Point mutations in a minibinder against a Prevotella Spi domain protein

The target is the Spi protease inhibitor domain-containing protein from Prevotella sp. 885.

Target sequence (possibly one domain of the protein): MVVSLFFRKFAAKIRLMQVSKKILNFVSENLGSAYSVSPIGEMDGDSCFSAYIKNEKTGFPVALVLDSNGKITDFEGFLALDVIASFKKN

Starting binder sequence: SKKMKLLYEAQELYKLIKNSKDDKEKLEYELEYAKIRAELFRLSGIFPDEVIDNWYLQQSDWIEKGLDATPEERKKVFEKLDEIDFKLHFGN

Predicted starting complex, target first:
Amino acid sequence: MVVSLFFRKFAAKIRLMQVSKKILNFVSENLGSAYSVSPIGEMDGDSCFSAYIKNEKTGFPVALVLDSNGKITDFEGFLALDVIASFKKN
Amino acid sequence: SKKMKLLYEAQELYKLIKNSKDDKEKLEYELEYAKIRAELFRLSGIFPDEVIDNWYLQQSDWIEKGLDATPEERKKVFEKLDEIDFKLHFGN
């Protein structure tokens, strides 16, 4: 039981790292290194993230969706705000 | 899923609006974009229906004005559409 729990935690950590690397690579390549990325939740099982320029107050955030096939779609402008707002609770 | 399908359709309309070089075409896309976004707002549940309805009426009213406007007047229309969106997300 203890060994099995360790492997489950280790496997979950590896999956999280892979998702983070994919998103970080996409952000670095398409948005720039100044963006900070945070998970915001899931939409129908697809992982969702927000990306903000660190210490920049003049830019809109970007919303990102990673689908089950590994495809990343970015959403900009007010549509990005729509996506991010859908994960906020009172 | 319905929510994801609408989100990807909204993304395609965003791209069409961004890349269009014809203001009337932009406004026609803006109307469809507002329709899809209103549905997404309802599915998300973060805004009361009354807020969504009022937002959509403001969007559609300004879009219709823009379709009949001069090119100079359309600049103000596009600014108003952004102002309405800003108020929805950040306003009172």

All structures and binding outcomes here are computed predictions, and none is an experimental measurement.

Round 1. If L40F is introduced into helix 2 of the binder, predicted binding improves greatly. Leu40 has no consistent contact with the target, whereas Phe40 lies against target Met43, Asp82 and Ser86. Binder Leu7 trades target Leu79 for Met43, and the backbones of binder Lys3 and Met4 gain hydrogen bonds to target Asp44 as Ser1 loses one. The larger ring probably fills space that leucine cannot reach. The L40F design becomes the template, the best design so far and the base for further mutation.

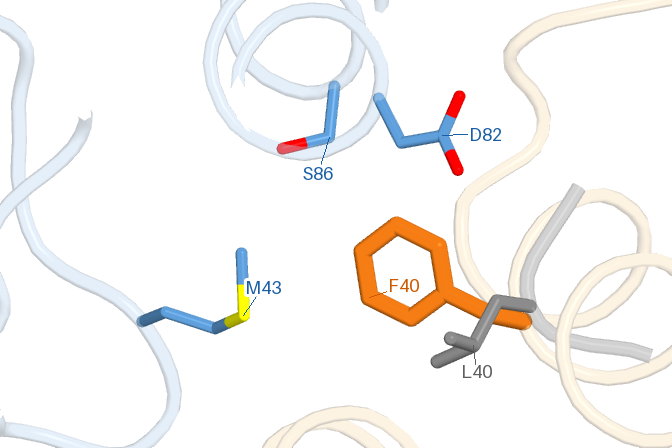
L40F, with the old side chain in gray, the new one in orange, and target Met43, Asp82 and Ser86 in blue. Throughout, dashed lines are the polar contacts of just the one model drawn; the text follows the consensus of the predictions, so the two can differ.

Round 2. Once M4D is made in helix 1, the modelled interaction is severely undermined. Met4 rests on target Met43, Asp44 and Val65, with a backbone hydrogen bond to Asp44. Asp4 holds none of these contacts, the binder settles differently, and its Lys3 and Leu7 both leave Met43. A short carboxylate likely suits neither the nonpolar surface nor the like charge of Asp44. The template keeps Met4.

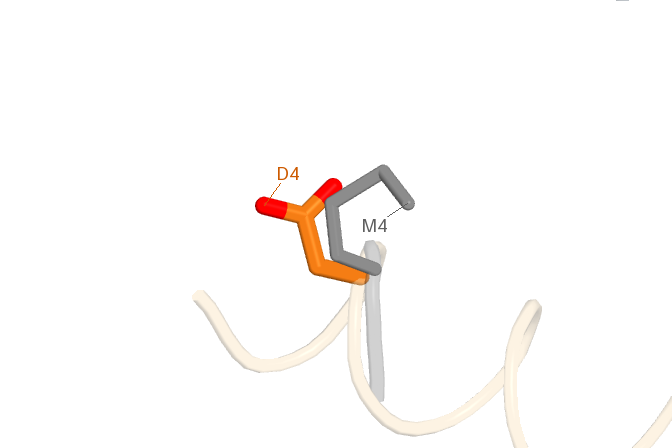
M4D, with the old binder superimposed on the new pose and no target residue near enough to draw.

Round 3. Our model estimates that M4L boosts binding. Leu4 retains the methionine's contacts with target Met43, Asp44 and Val65, including the backbone hydrogen bond, and adds target Asp46. Binder Leu7 also regains target Leu79. The branched hydrophobic side chain appears to fit this patch more closely than the flexible methionine. M4L joins L40F in the template.

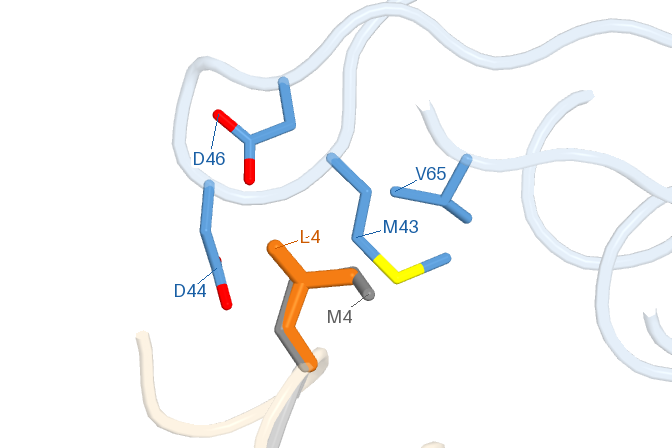
M4L among target Met43, Asp44, Asp46 and Val65.

Round 4. If I46V is introduced into the loop after helix 2, binding is expected to stay about the same. Val46 sits against Ala85 and Ser86 of the target helix, just as Ile46 does, so the extra carbon of isoleucine seems to add little. The template keeps Ile46.

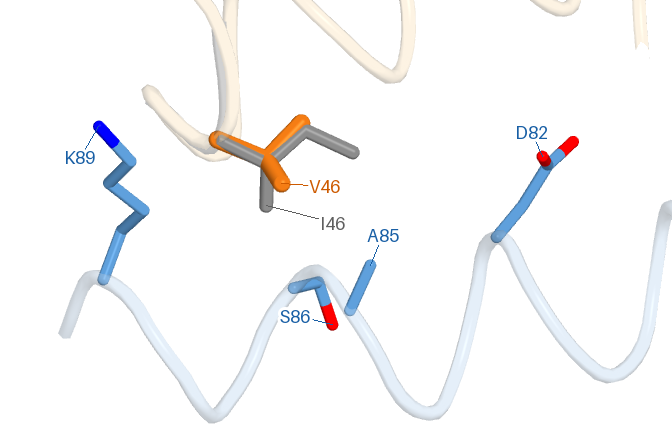
I46V near target Asp82, Ala85, Ser86 and Lys89.

Round 5. Once K2R is made at the start of helix 1, the predicted interaction is preserved at about the template's level. Both residues hydrogen bond to target Asp44 through the backbone, which plausibly explains why exchanging one positive side chain for another matters little. The mutation is not carried forward.

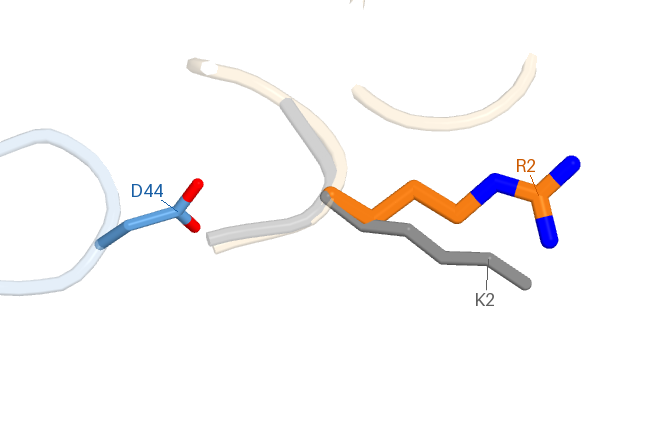
K2R beside target Asp44.

Round 6. Our model estimates that S44A, in helix 2, leaves binding essentially unchanged. Binder Ser44 rests against target Ser86, while Ala44 only grazes it. The hydroxyl and the closer contact appear to be minor contributors. Ser44 stays in the template.

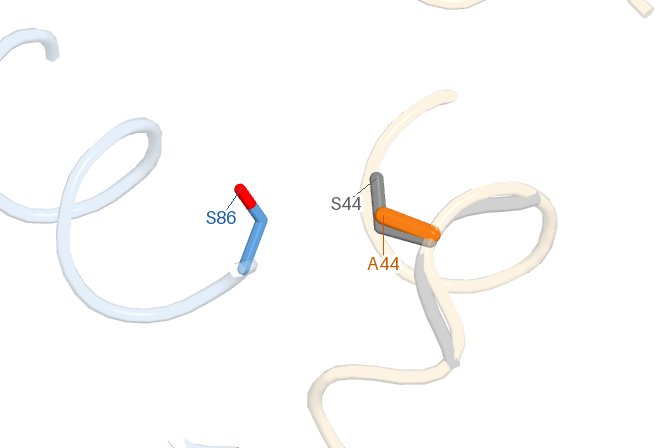
S44A beside target Ser86.

Round 7. If D85N is introduced into helix 4, predicted binding holds about steady. Binder Asp85 and Asn85 both lean on target Phe78. The amide has nearly the shape of the acid, so this contact probably does not depend on a negative charge. The template keeps Asp85.

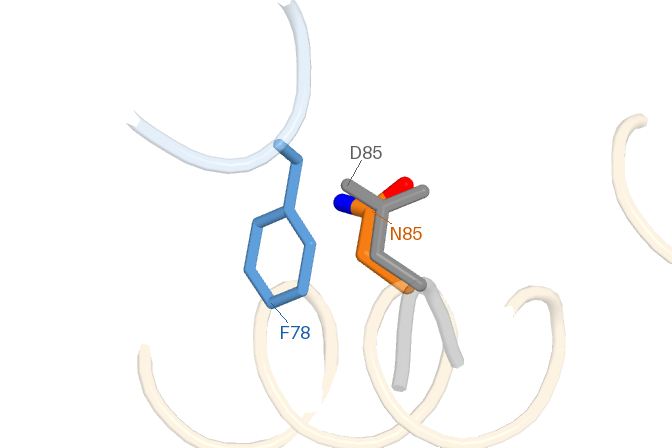
D85N next to target Phe78.

Round 8. Once H89F is made in helix 4, the computed interaction is much weaker. His89 contacts target Leu81 and Asp82 and hydrogen bonds to the latter. Phe89 cannot form that bond and lies against target Pro61, Leu81 and Ile84. Binder Tyr33 and Arg37 pick up target Leu79, and binder Asp85 picks up Leu81, but binder Leu7 loses Leu79 and Tyr14 parts from target Glu76. The new nonpolar contacts apparently fail to repay the lost polar ones. The template keeps His89.

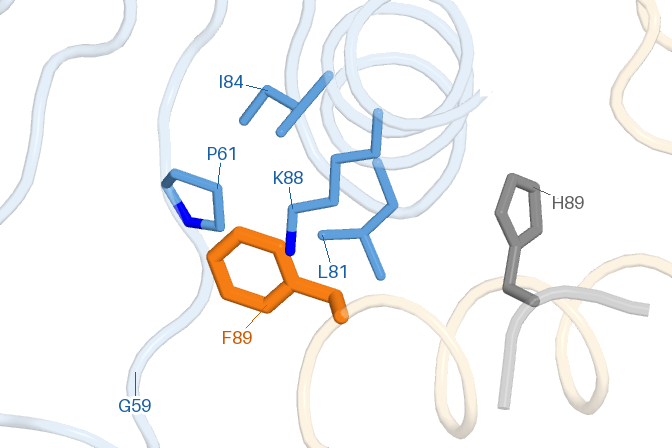
H89F with target Pro61, Leu81 and Ile84 among the residues drawn, the old binder overlaid on the new pose.

Round 9. Our model estimates that R37H, in helix 2, sharply diminishes binding. Arg37 forms a salt bridge with target Asp82. His37 still touches that residue and hydrogen bonds to it, but is shorter and mostly uncharged. Binder Leu7, Phe40 and Asp82 lose target Leu79, Ser86 and Phe78, respectively, while binder His89 gains Phe78 and Phe90 gains target Phe60. The result suggests that a hydrogen bond cannot replace the charge and reach of arginine here. Arg37 stays.

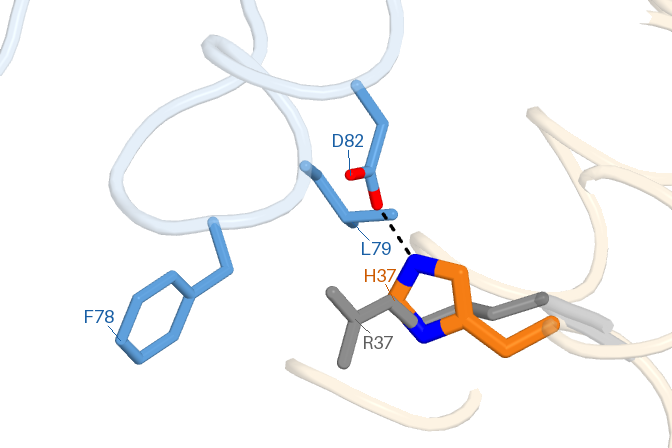
R37H with target Phe78, Leu79 and Asp82.

Round 10. If G45R is introduced into the loop after helix 2, binding is predicted to remain much the same. Gly45 has no lasting target contact, and Arg45 only brushes target Asn90. The long side chain probably stays mostly in solvent. The template keeps Gly45.

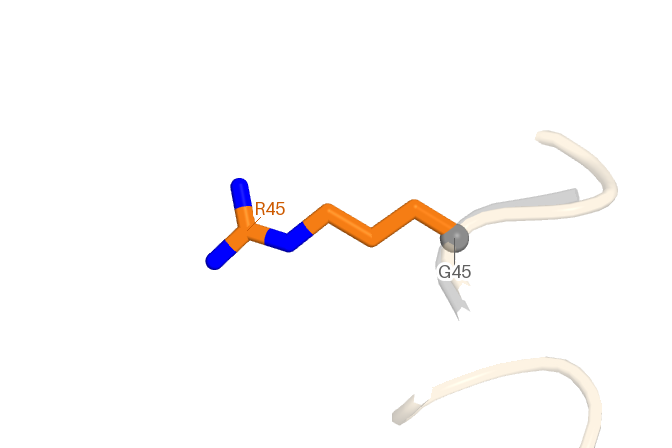
G45R, with no target residue close enough to be shown.

Round 11. Once K18R is made in helix 1, the modelled interaction is about as strong as the template's. Lys18 and Arg18 each form a salt bridge with target Glu76, and either positive group seems adequate for this acidic loop residue. The mutation is set aside.

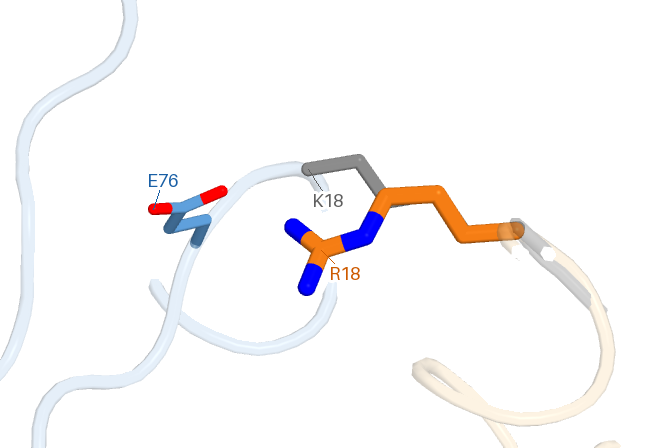
K18R beside target Glu76.

Round 12. Our model estimates that Y8K, in helix 1, diminishes binding. Tyr8 lies against Thr73 and Phe75 on a target strand, and Lys8 hardly reaches either. Binder Leu7 also loses target Leu79, and binder Tyr14 loses its hydrogen bond to target Glu76. A broad ring likely covers this strand better than a thin, charged chain. The template keeps Tyr8.

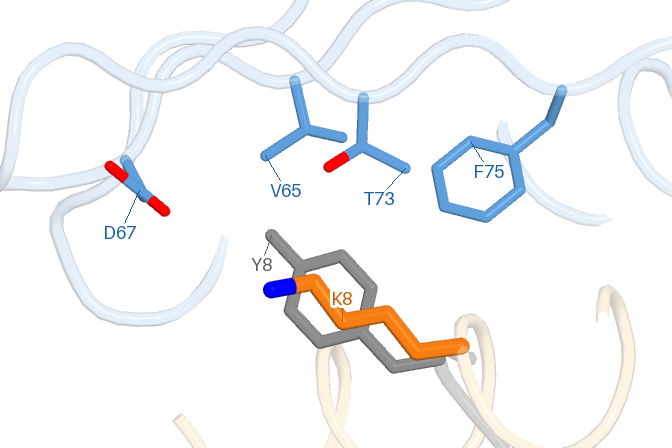
Y8K with target Val65, Asp67, Thr73 and Phe75.

Round 13. If L7E is introduced into helix 1, predicted binding weakens greatly. Leu7 nestles among target Met43, Phe75, Leu79 and Val83, of which Glu7 retains only Phe75 and Val83. Nearby, binder Leu4 loses Met43, and the backbones of Lys3 and Leu4 lose their hydrogen bonds to target Asp44. Placing a charge in this hydrophobic pocket is probably costly and seems to loosen the start of the helix as well. Leu7 stays.

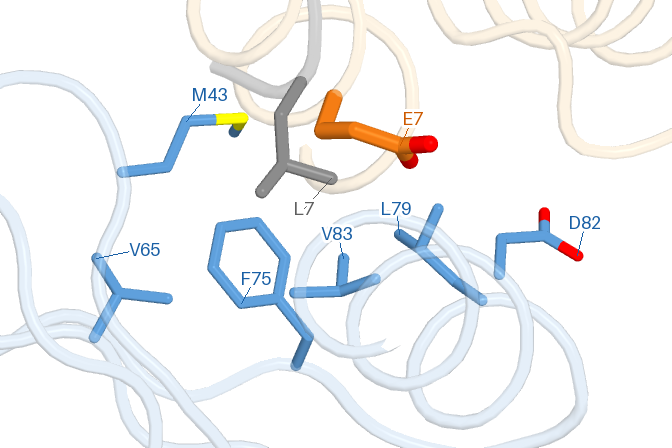
L7E with nearby target residues, including Met43, Phe75, Leu79 and Val83.

Round 14. Once Q11E is made in helix 1, the computed interaction is essentially preserved. Gln11 touches target Phe75 and hydrogen bonds to the backbone of target Asp74. Glu11 keeps only the Phe75 contact, so that hydrogen bond appears dispensable. The template keeps Gln11.

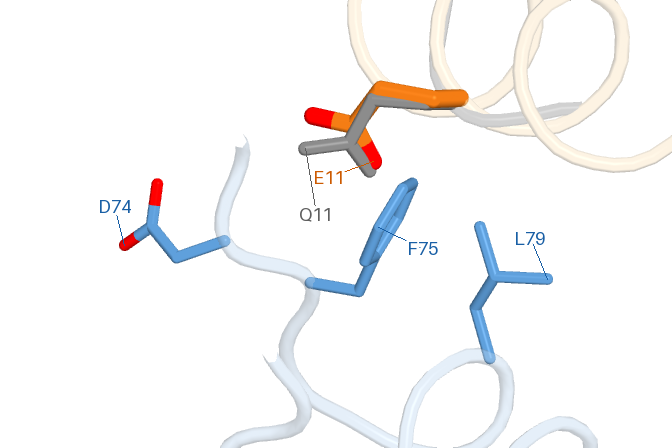
Q11E near target Asp74, Phe75 and Leu79.

Round 15. Our model estimates that F86Y, in helix 4, makes no appreciable difference to binding. Either ring meets target Phe78, and the added hydroxyl finds no hydrogen bond partner on the target. The shared aromatic surface presumably does the same job in both. Phe86 remains in the template.

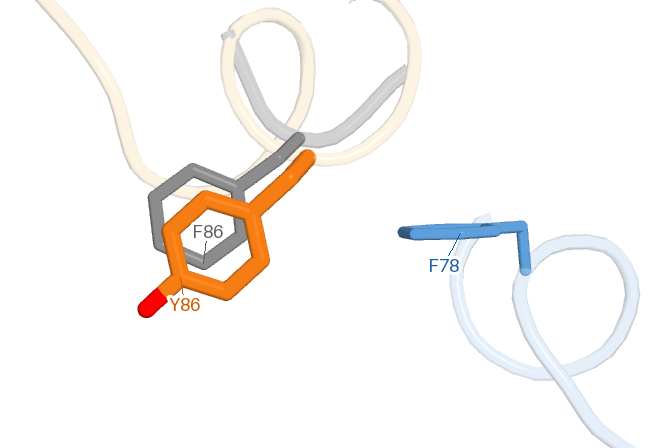
F86Y next to target Phe78.

Round 16. If D82Y is introduced into helix 4, binding is expected to stay roughly level. The binder's Asp82 contacts target Phe78, and so does Tyr82. An aromatic neighbor might seem a better match for phenylalanine, but the ring gains no further partner, and the contacts do not show why such different side chains fare alike. The template is unchanged.

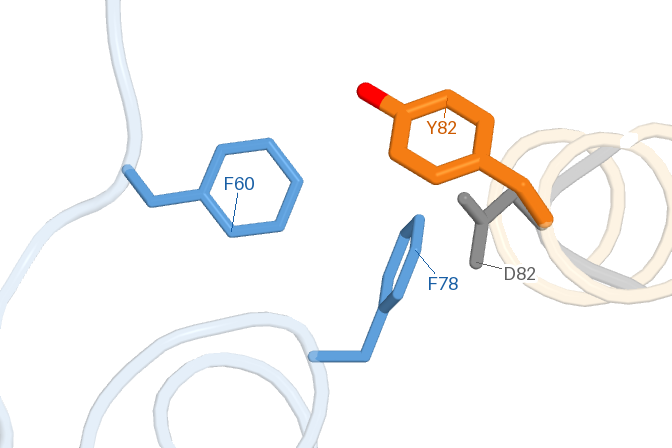
D82Y with target Phe60 and Phe78.

Round 17. Once L4A is made in helix 1, the predicted interaction is undermined. Ala4 keeps target Met43 and Asp44, along with the backbone hydrogen bond, but falls short of target Asp46 and Val65, which Leu4 reaches. Taken with the methionine and aspartate variants, this suggests that position 4 needs both nonpolar character and enough bulk to span the patch. The template keeps Leu4.

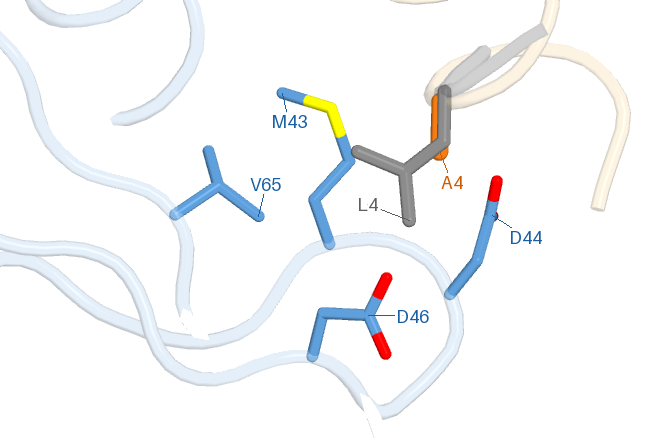
L4A among target Met43, Asp44, Asp46 and Val65.

Round 18. Our model estimates that G45P leaves binding about where it is. Neither Gly45 nor Pro45 stays in contact with the target. As with arginine, this loop position seems tolerant because it lies outside the main interface, even when its backbone is constrained. The mutation is not kept.

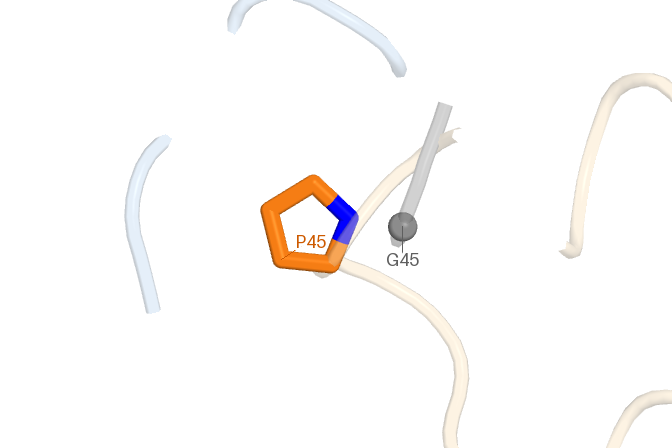
G45P, with no target residue near enough to appear.

The best design overall carries L40F and M4L. It is predicted to bind far better than the starting binder, and its interface is modelled with confidence.

Final binder sequence: SKKLKLLYEAQELYKLIKNSKDDKEKLEYELEYAKIRAEFFRLSGIFPDEVIDNWYLQQSDWIEKGLDATPEERKKVFEKLDEIDFKLHFGN

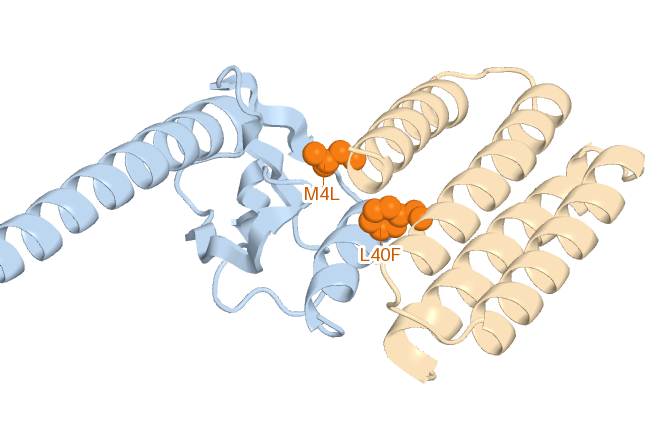
The whole final complex, with the target in pale blue, the binder in pale orange, and the side chains changed by M4L and L40F as orange spheres.

The predictions favor a binder that covers the target's hydrophobic surface around Met43, Val65, Phe75, Leu79 and Val83 with well-fitted nonpolar side chains. On helix 1, that means leucine at position 4, ahead of methionine and alanine, along with leucine at 7 and the tyrosine ring at 8. On helix 2, phenylalanine at 40 reaches from target Met43 to the helix bearing Asp82 and Ser86, and gives the largest predicted gain. Charges are best avoided on this surface: acids at 4 or 7 cost a great deal of predicted binding, and lysine at 8 brings a smaller but clear loss.

The predictions also favor specific polar partners for target Asp82, namely a salt bridge from binder Arg37 and a hydrogen bond from binder His89. Histidine at 37 and phenylalanine at 89 are both strongly disfavored, even though each creates new contacts.

Elsewhere, modelled binding is more forgiving. Lysine or arginine at binder position 18 serves target Glu76, isoleucine or valine at 46 serves target Ala85 and Ser86, and the variants tried at binder positions 82, 85 and 86 all keep contact with target Phe78. These changes, like those at binder positions 2, 11, 44 and 45, bring no clear gain or loss. What the predictions reward most is hydrophobic fit at positions 4, 7, 8 and 40, with Arg37 and His89 left in place against target Asp82.